# Reading a Nanobody Interface on an FmdE Family Protein

Let's begin with the surface the binder covers. On this FmdE family protein from Hyphomicrobiales, it is a mixed landscape: a greasy patch of methionine, proline and phenylalanine, flanked by a helix with charged side chains and a strand that offers a lysine. Our binder is a nanobody, a single antibody domain that reaches its target mainly through three loops, CDR1, CDR2 and CDR3.

Every structure and every ranking here is a computed prediction; nothing has been measured, and whether any of these designs really binds is unknown.

Target sequence: MRRLLVLLAVIHLSLSQVRAETAQDWATLGARVHGGYGAFIPLGVKIGLDAREKLKAGPRELSVLYFDNPKAPCACFADGIAIATVASPGQRSLVMASEQAPDMAAAVIVIRPRKGGPGLKYTIPMASLPRLAEINKRVQDPVVRHDAVMKMDGLFAVTAAD

Starting nanobody, our first parent sequence: QVQLQESGGGLVQAGGSLRLSCAASGNTFGIGYMGWYRQAPGKEREFVAGILEGSTGYADSVKGRFTISRDNAKNTVYLQMNSLKPEDTAVYYCAAATRDFKKSYWGQGTQVTVSS

In silico complex, binder last:
Amino acid sequence: MRRLLVLLAVIHLSLSQVRAETAQDWATLGARVHGGYGAFIPLGVKIGLDAREKLKAGPRELSVLYFDNPKAPCACFADGIAIATVASPGQRSLVMASEQAPDMAAAVIVIRPRKGGPGLKYTIPMASLPRLAEINKRVQDPVVRHDAVMKMDGLFAVTAAD
Amino acid sequence: QVQLQESGGGLVQAGGSLRLSCAASGNTFGIGYMGWYRQAPGKEREFVAGILEGSTGYADSVKGRFTISRDNAKNTVYLQMNSLKPEDTAVYYCAAATRDFKKSYWGQGTQVTVSS
């Protein structure tokens, strides 16, 4: 009996440690934080996960500076980036800049390691917004919407941050 | 400095076609985004079509009728406009930016007039 209970505990710990976030996990988190799961949110998740991979950073290890374009329908990419990076206003690790994004960009996002070192700059052109709106029109299921956006290429460019 | 020169505008009957060209000259190294915007009389300038490293996007009002393409060797972007409507009447502006959007450029515009 004691050996079986220890084996079950080891199995539960192993499963929890290797579990990657599913499309449902992201959709649930996004809906909780943002109030919905429009196509901007999974794009924000994609950006945040890309930054974690490229900067070799875990949760809460990145800072995010978001430059909004008021001609965009919303600054909703920020909420997707927040859940992917675990950056937040309360940790002073997600900041909405007072400067606007350039007119041709829907958003510009600078992501840096909190410990210092080189960062990344993500640029989303205005041209990407209709592509995301098409996903919103065609796909209502948030899980399917997430997977569709994660498969799309050319929605943003990545460069070194200054 | 980068300079953008549009060409190919003019007067066309509804249902007709036009092809706009925009050639970039000067220090064009690092230009990653090119696109087209338009401004009708009394309206704000609006996005028409854009291309970022081969990926294209279109405003809803032009999808299926307009096609953007880019010749990287010539630093030239094109807008093929088919099935033109009077509502497409505007000054069309070429736009370009570096991949980080730190530098951006506008052309002087070319008039497109679609008669009914």

Residues are numbered sequentially along each chain, not by an antibody scheme. In the starting model, binder Phe101 in CDR3 sits on target Pro102, Met104, Ala105, Thr123 and Pro125. Binder Leu52 in CDR2 covers target Pro125 and Phe156. As each substitution comes up, try guessing its effect.

## Where CDR2 and CDR3 meet the target

The first variant combines L52P and Y58D in CDR2 with R99Y in CDR3. Its predicted affinity decreases sharply, so the parent sequence stays. In the parent, Leu52 covers target Pro125 and Phe156, Tyr58 only grazes Pro130, and Arg99 lies on Ala157 while its side chain hydrogen-bonds to the backbone of Val158. With all three changed, the model cannot place the binder with confidence. Losing the arginine's hydrogen bond may contribute, but the three effects cannot be separated.

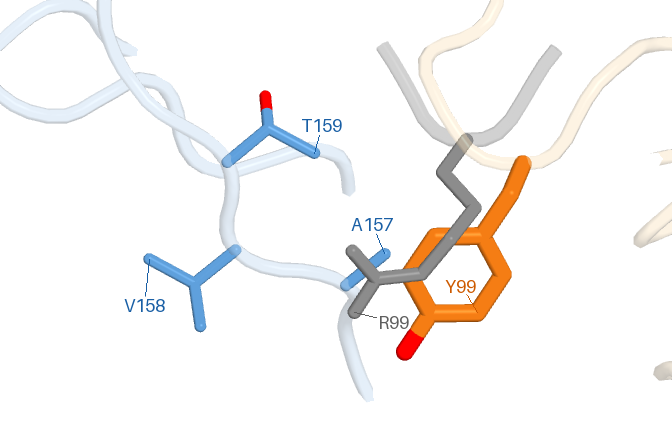
Close-up of R99Y, with the old side chain in gray, the new one in orange and target residues Ala157, Val158 and Thr159 in blue. Throughout, dashed lines are the polar contacts of just the one model drawn; the text counts only contacts that most of the models share.

Next come Y33M in CDR1 and G57S and Y58N in CDR2. This variant ranks lower in the predictions, and the parent sequence is kept. Met33 still touches target Met104 but gives up Tyr33's contact with Pro125, and the unchanged Ser55 loses Gly154. Ser57, meanwhile, gains a side-chain hydrogen bond to the backbone of Ala127 and packs against Ala127 and Arg131. Asn58 keeps only the faint touch on Pro130 that Tyr58 had. With gains and losses mixed, the contacts don't tell us which substitution is responsible.

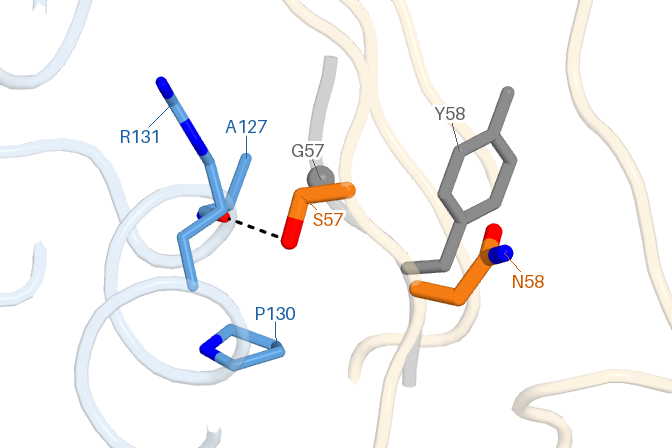
Close-up of G57S and Y58N, with target residues Ala127, Pro130 and Arg131.

Now a single substitution in CDR3: F101I. Computed binding goes down by a large margin, and the parent sequence doesn't change. Phe101 spreads over target Pro102, Met104, Ala105, Thr123 and Pro125; with isoleucine, no trustworthy placement emerges. Isoleucine is also greasy, so the likely loss is the broad aromatic ring.

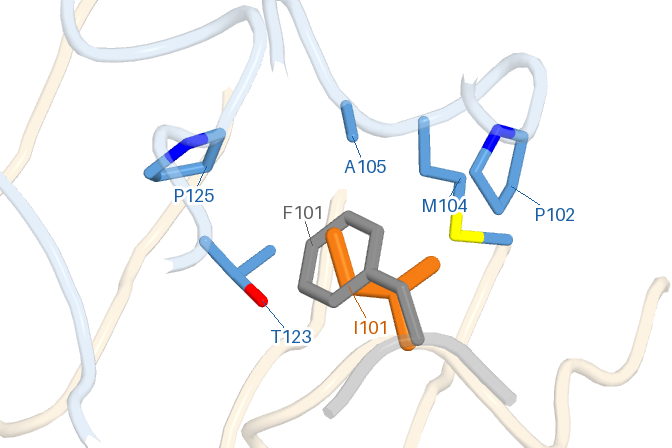
Close-up of F101I, with target residues Pro102, Met104, Ala105, Thr123 and Pro125.

## Along CDR2

Back in CDR2, we try L52F alone. Predicted affinity increases, and this variant becomes the parent sequence. Leu52 covers target Pro125 and Phe156; Phe52 keeps both and adds Gly154 and Ala157. Its larger aromatic side chain probably covers more of the nonpolar patch. There is a price elsewhere: Ser55 leaves Gly154, Phe101 leaves Met104, and binder Lys102 loses its salt bridge with target Asp162.

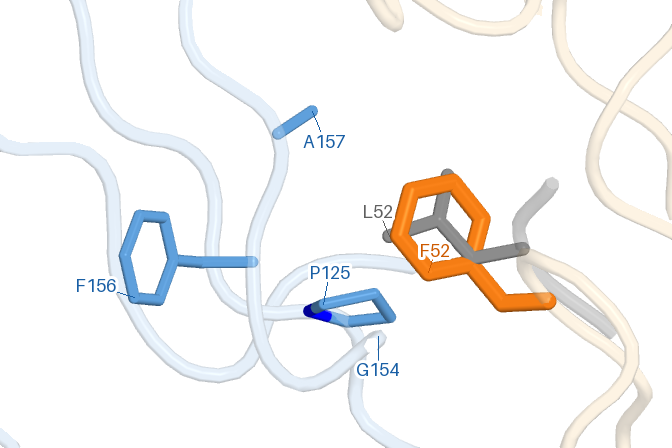
Close-up of L52F, with target residues Pro125, Gly154, Phe156 and Ala157.

A few residues along sits S55G. It ranks level with the parent sequence, which we keep. In this parent, Ser55 rests against target Arg131, and Gly55 makes only a slight contact there. The small change in computed binding suggests that this contact contributes little here.

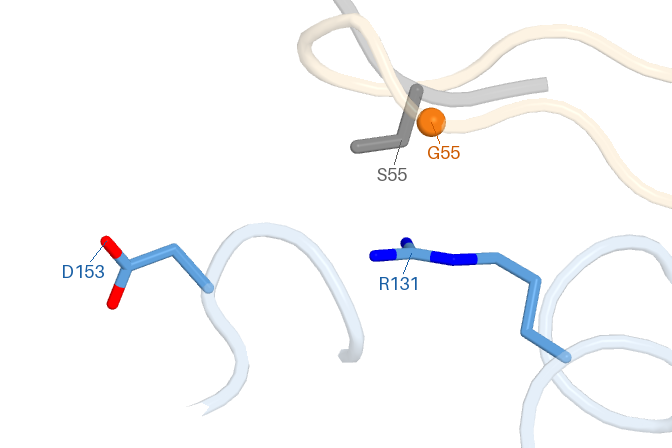
Close-up of S55G, with target residues Arg131 and Asp153.

Two residues further on, the substitution is G57Y. Computed binding goes down steeply, and the parent sequence remains in place. Gly57 lies close to target Ala127, Pro130 and Arg131 without really pressing on them. Once tyrosine is there, the model loses confidence in the whole arrangement. The likely problem is size: a bulky side chain where glycine had none.

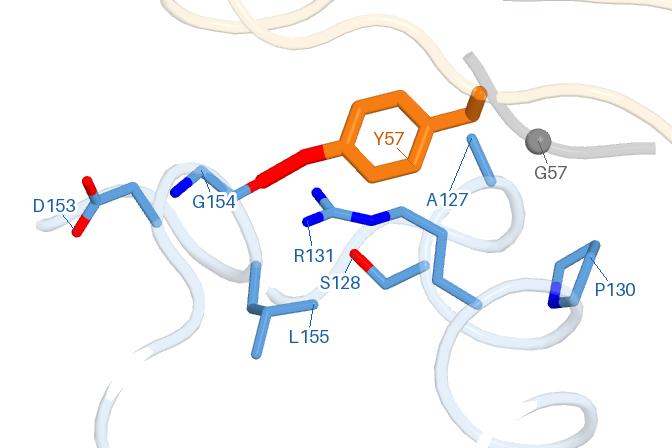
Close-up of G57Y, with target residues Ala127, Ser128, Pro130, Arg131, Asp153, Gly154 and Leu155.

What about a long, charged side chain at the same position, G57R? This variant also ranks far lower in the predictions, and the parent sequence carries on. The starting contacts are the same light touches on Ala127, Pro130 and Arg131, and again no reliable placement follows. Bulk could explain this result as well as the tyrosine one.

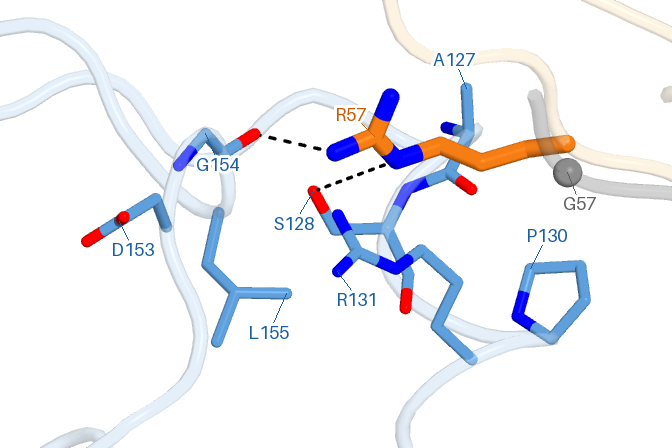
Close-up of G57R, with target residues Ala127, Ser128, Pro130, Arg131, Asp153, Gly154 and Leu155.

## The CDR3 tip and its CDR2 neighbors

We return to the tip of CDR3 with F101R. Predicted affinity decreases dramatically, leaving the parent sequence as it was. In this parent, Phe101 sits on target Thr123 and Pro125; Arg101 yields no dependable placement. A plausible reason is that a charged side chain is a poor replacement for an aromatic ring on a largely nonpolar surface.

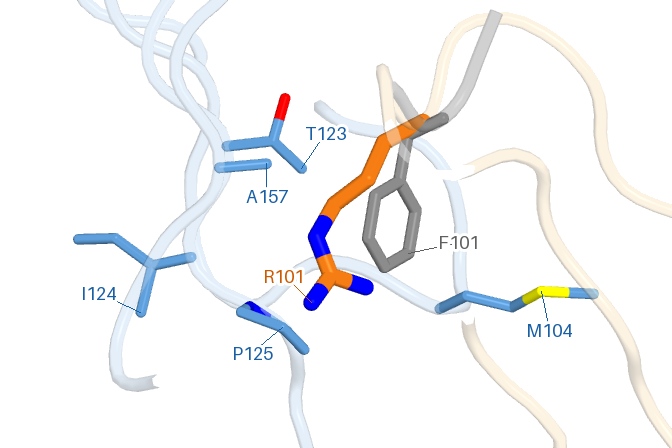
Close-up of F101R, with the variant laid onto the earlier design's pose and target residues Met104, Thr123, Ile124, Pro125 and Ala157.

In CDR2, S55V puts a greasy, branched side chain in place of serine. The variant ranks lower in the computation, and the parent sequence holds. Yet both Ser55 and Val55 pack against target Arg131, so the listed contacts don't explain the drop.

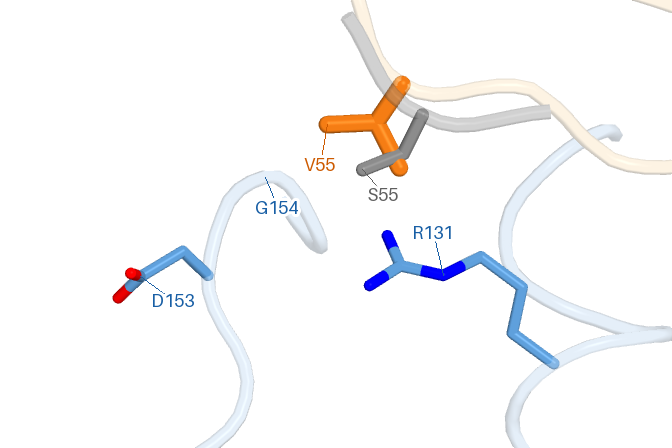
Close-up of S55V, with target residues Arg131, Asp153 and Gly154.

At the far end of CDR2 is A59S. Computed binding is essentially unchanged, and the parent sequence stays. Ala59 and Ser59 alike make only a marginal contact with target Pro130, so a small polar group probably has little to gain or disturb here.

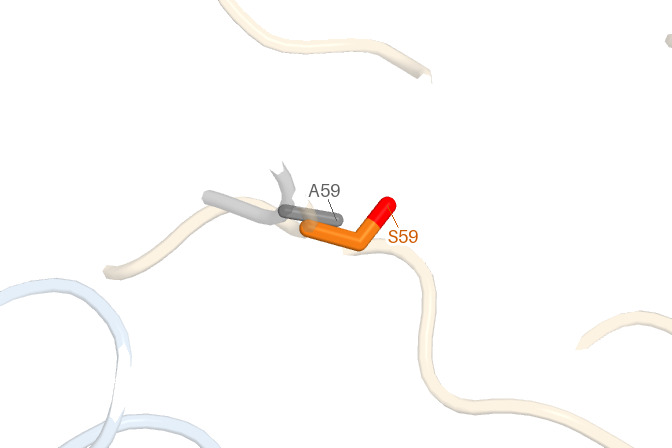
Close-up of A59S, with no target residue close enough to be drawn.

The next variant joins F52V and E53I in CDR2 with F101Y in CDR3. Its predicted affinity falls a long way, and we retain the parent sequence. Phe52 covers target Pro125, Gly154, Phe156 and Ala157, Glu53 lies against Gly154, and Phe101 touches Thr123 and Pro125. The new combination has no credible placement. Replacing Phe52's ring with small valine may hurt, but no single substitution can be blamed.

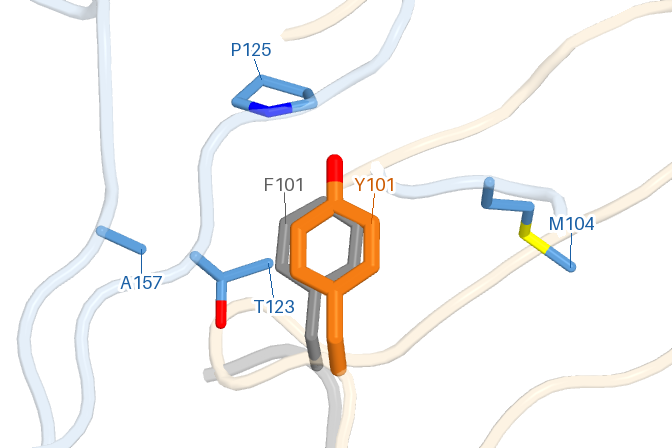
Close-up of F101Y, with target residues Met104, Thr123, Pro125 and Ala157.

Another combination follows: F52W and E53S in CDR2, with S104R in CDR3. It ranks lower by prediction, so the parent sequence is retained. Trp52 keeps target Pro125 and Ala157 and makes a side-chain hydrogen bond to the backbone of Gly154, but it loses Phe156. Ser53 no longer holds Gly154. Arg104 adds Pro102 to Ser104's contact with Met104, Phe101 regains Met104, and Lys102 regains its salt bridge with Asp162. Several contacts improve, yet the ranking falls; the contact list alone doesn't resolve that.

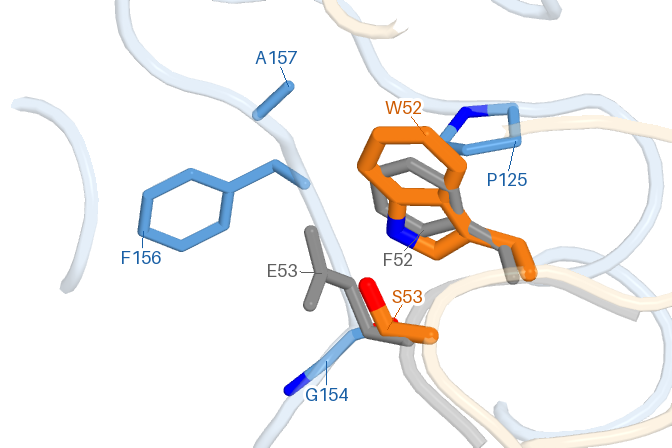
Close-up of F52W and E53S, with target residues Pro125, Gly154, Phe156 and Ala157.

## From CDR1 to the lysine beside CDR3

In CDR1, Y33S removes a large aromatic side chain. Even so, the variant ranks about even with the parent sequence in the predictions, and the parent is kept. Tyr33 packs on target Met104 and Pro125, whereas Ser33 just brushes Met104. Binder Ala97 and Phe101 pick up Met104 as Ser104 and Trp106 let it go. That reshuffling may offset the lost tyrosine contacts.

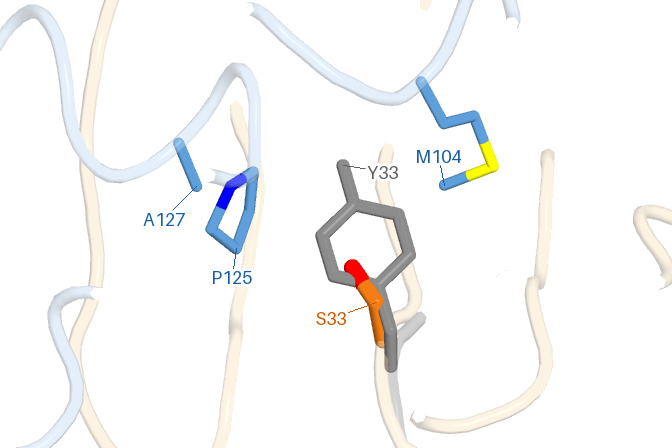
Close-up of Y33S, with target residues Met104, Pro125 and Ala127.

Now one substitution in each of three places: G30S in CDR1, G57S in CDR2 and T98D in CDR3. Predicted affinity increases greatly, and this variant becomes the parent sequence. Ser57 packs on target Arg131 and its side chain hydrogen-bonds to the backbone of Ala127, something glycine, with no side chain, cannot do. Ser30 and Asp98 make no steady target contact, as was true of the residues they replace. Elsewhere, Tyr33 trades Pro125 for Ala127, Ser55 hydrogen-bonds to the backbone of Asp153, and Asp100 forms a salt bridge with Lys121. Binder Arg45 loses its contacts with target Lys71 and Asp103. The gain belongs to the set; no one substitution can claim it.

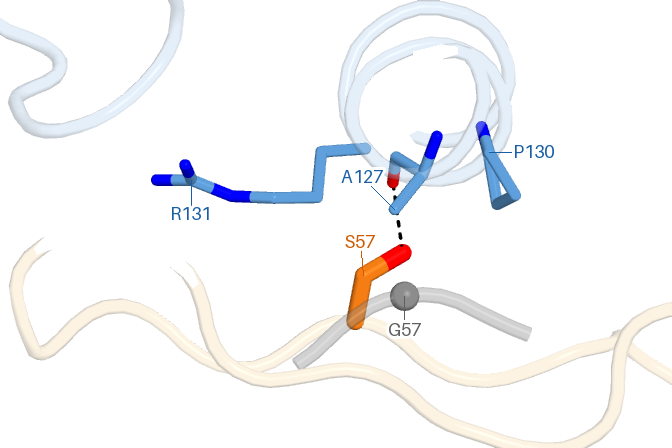
Close-up of G57S, with target residues Ala127, Pro130 and Arg131.

Beside that lysine, we test D100E in CDR3. Computed binding goes up, and the variant becomes the parent sequence. Asp100 already forms a salt bridge with target Lys121; Glu100 keeps it, packs on Lys121 and Thr159, and adds a hydrogen bond to Thr159. Glutamate has the same charge on a longer side chain, which probably helps it reach both residues. Phe101 gives up Ala105 in the process.

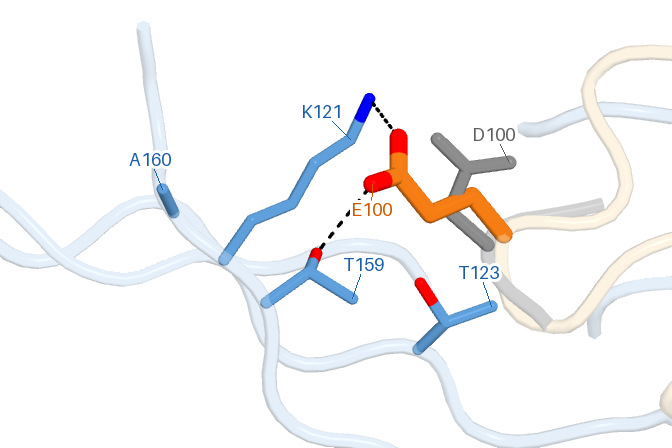
Close-up of D100E, with target residues Lys121, Thr123, Thr159 and Ala160.

This last parent sequence is the best of the series, with a predicted affinity far above the starting design's. It carries G30S, L52F, G57S, T98D and D100E.

Final nanobody sequence: QVQLQESGGGLVQAGGSLRLSCAASGNTFSIGYMGWYRQAPGKEREFVAGIFEGSTSYADSVKGRFTISRDNAKNTVYLQMNSLKPEDTAVYYCAAADREFKKSYWGQGTQVTVSS

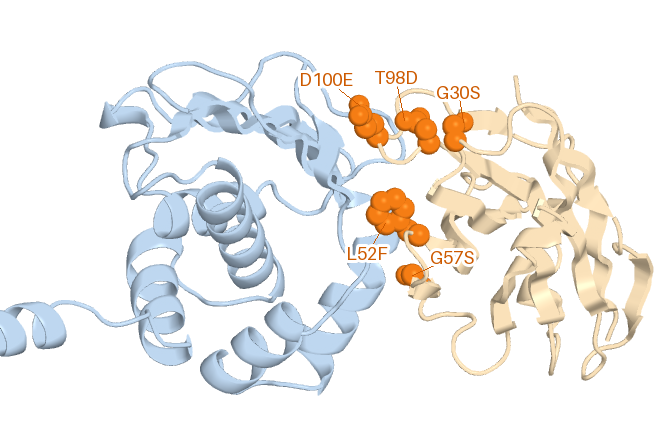
The whole final complex, with the target in pale blue, the binder in pale orange and the side chains that differ from the start as orange spheres.

## What this target wants from a binder

The predictions favor a broad nonpolar core with well-placed polar contacts around it. At binder position 101, keep phenylalanine over target Pro102, Met104, Thr123 and Pro125: isoleucine and arginine each fail badly in the model, and tyrosine was tried only in a losing combination. At position 52, phenylalanine is favored over leucine against Pro125, Phe156 and Ala157. Proline, valine and tryptophan appeared there only in lower-ranked combinations, so their own effects remain uncertain.

Position 57 calls for a small side chain. Tyrosine and arginine are strongly disfavored; serine can hydrogen-bond to Ala127's backbone, but it appears in one losing and one winning combination, so its own value is unproven. At position 100, a negative charge suits Lys121, and glutamate is predicted to do better than aspartate. Position 55 tolerates glycine but not valine, at least in the parent where they were tested.

Arg99, with its hydrogen bond to Val158's backbone, is worth keeping as a precaution, since its only replacement came in a losing combination. Position 33 looked forgiving when serine replaced tyrosine, though that was before the later substitutions shifted Tyr33 onto Ala127. Above all, the predictions advise against bulk at position 57 and against giving up the aromatic ring at position 101.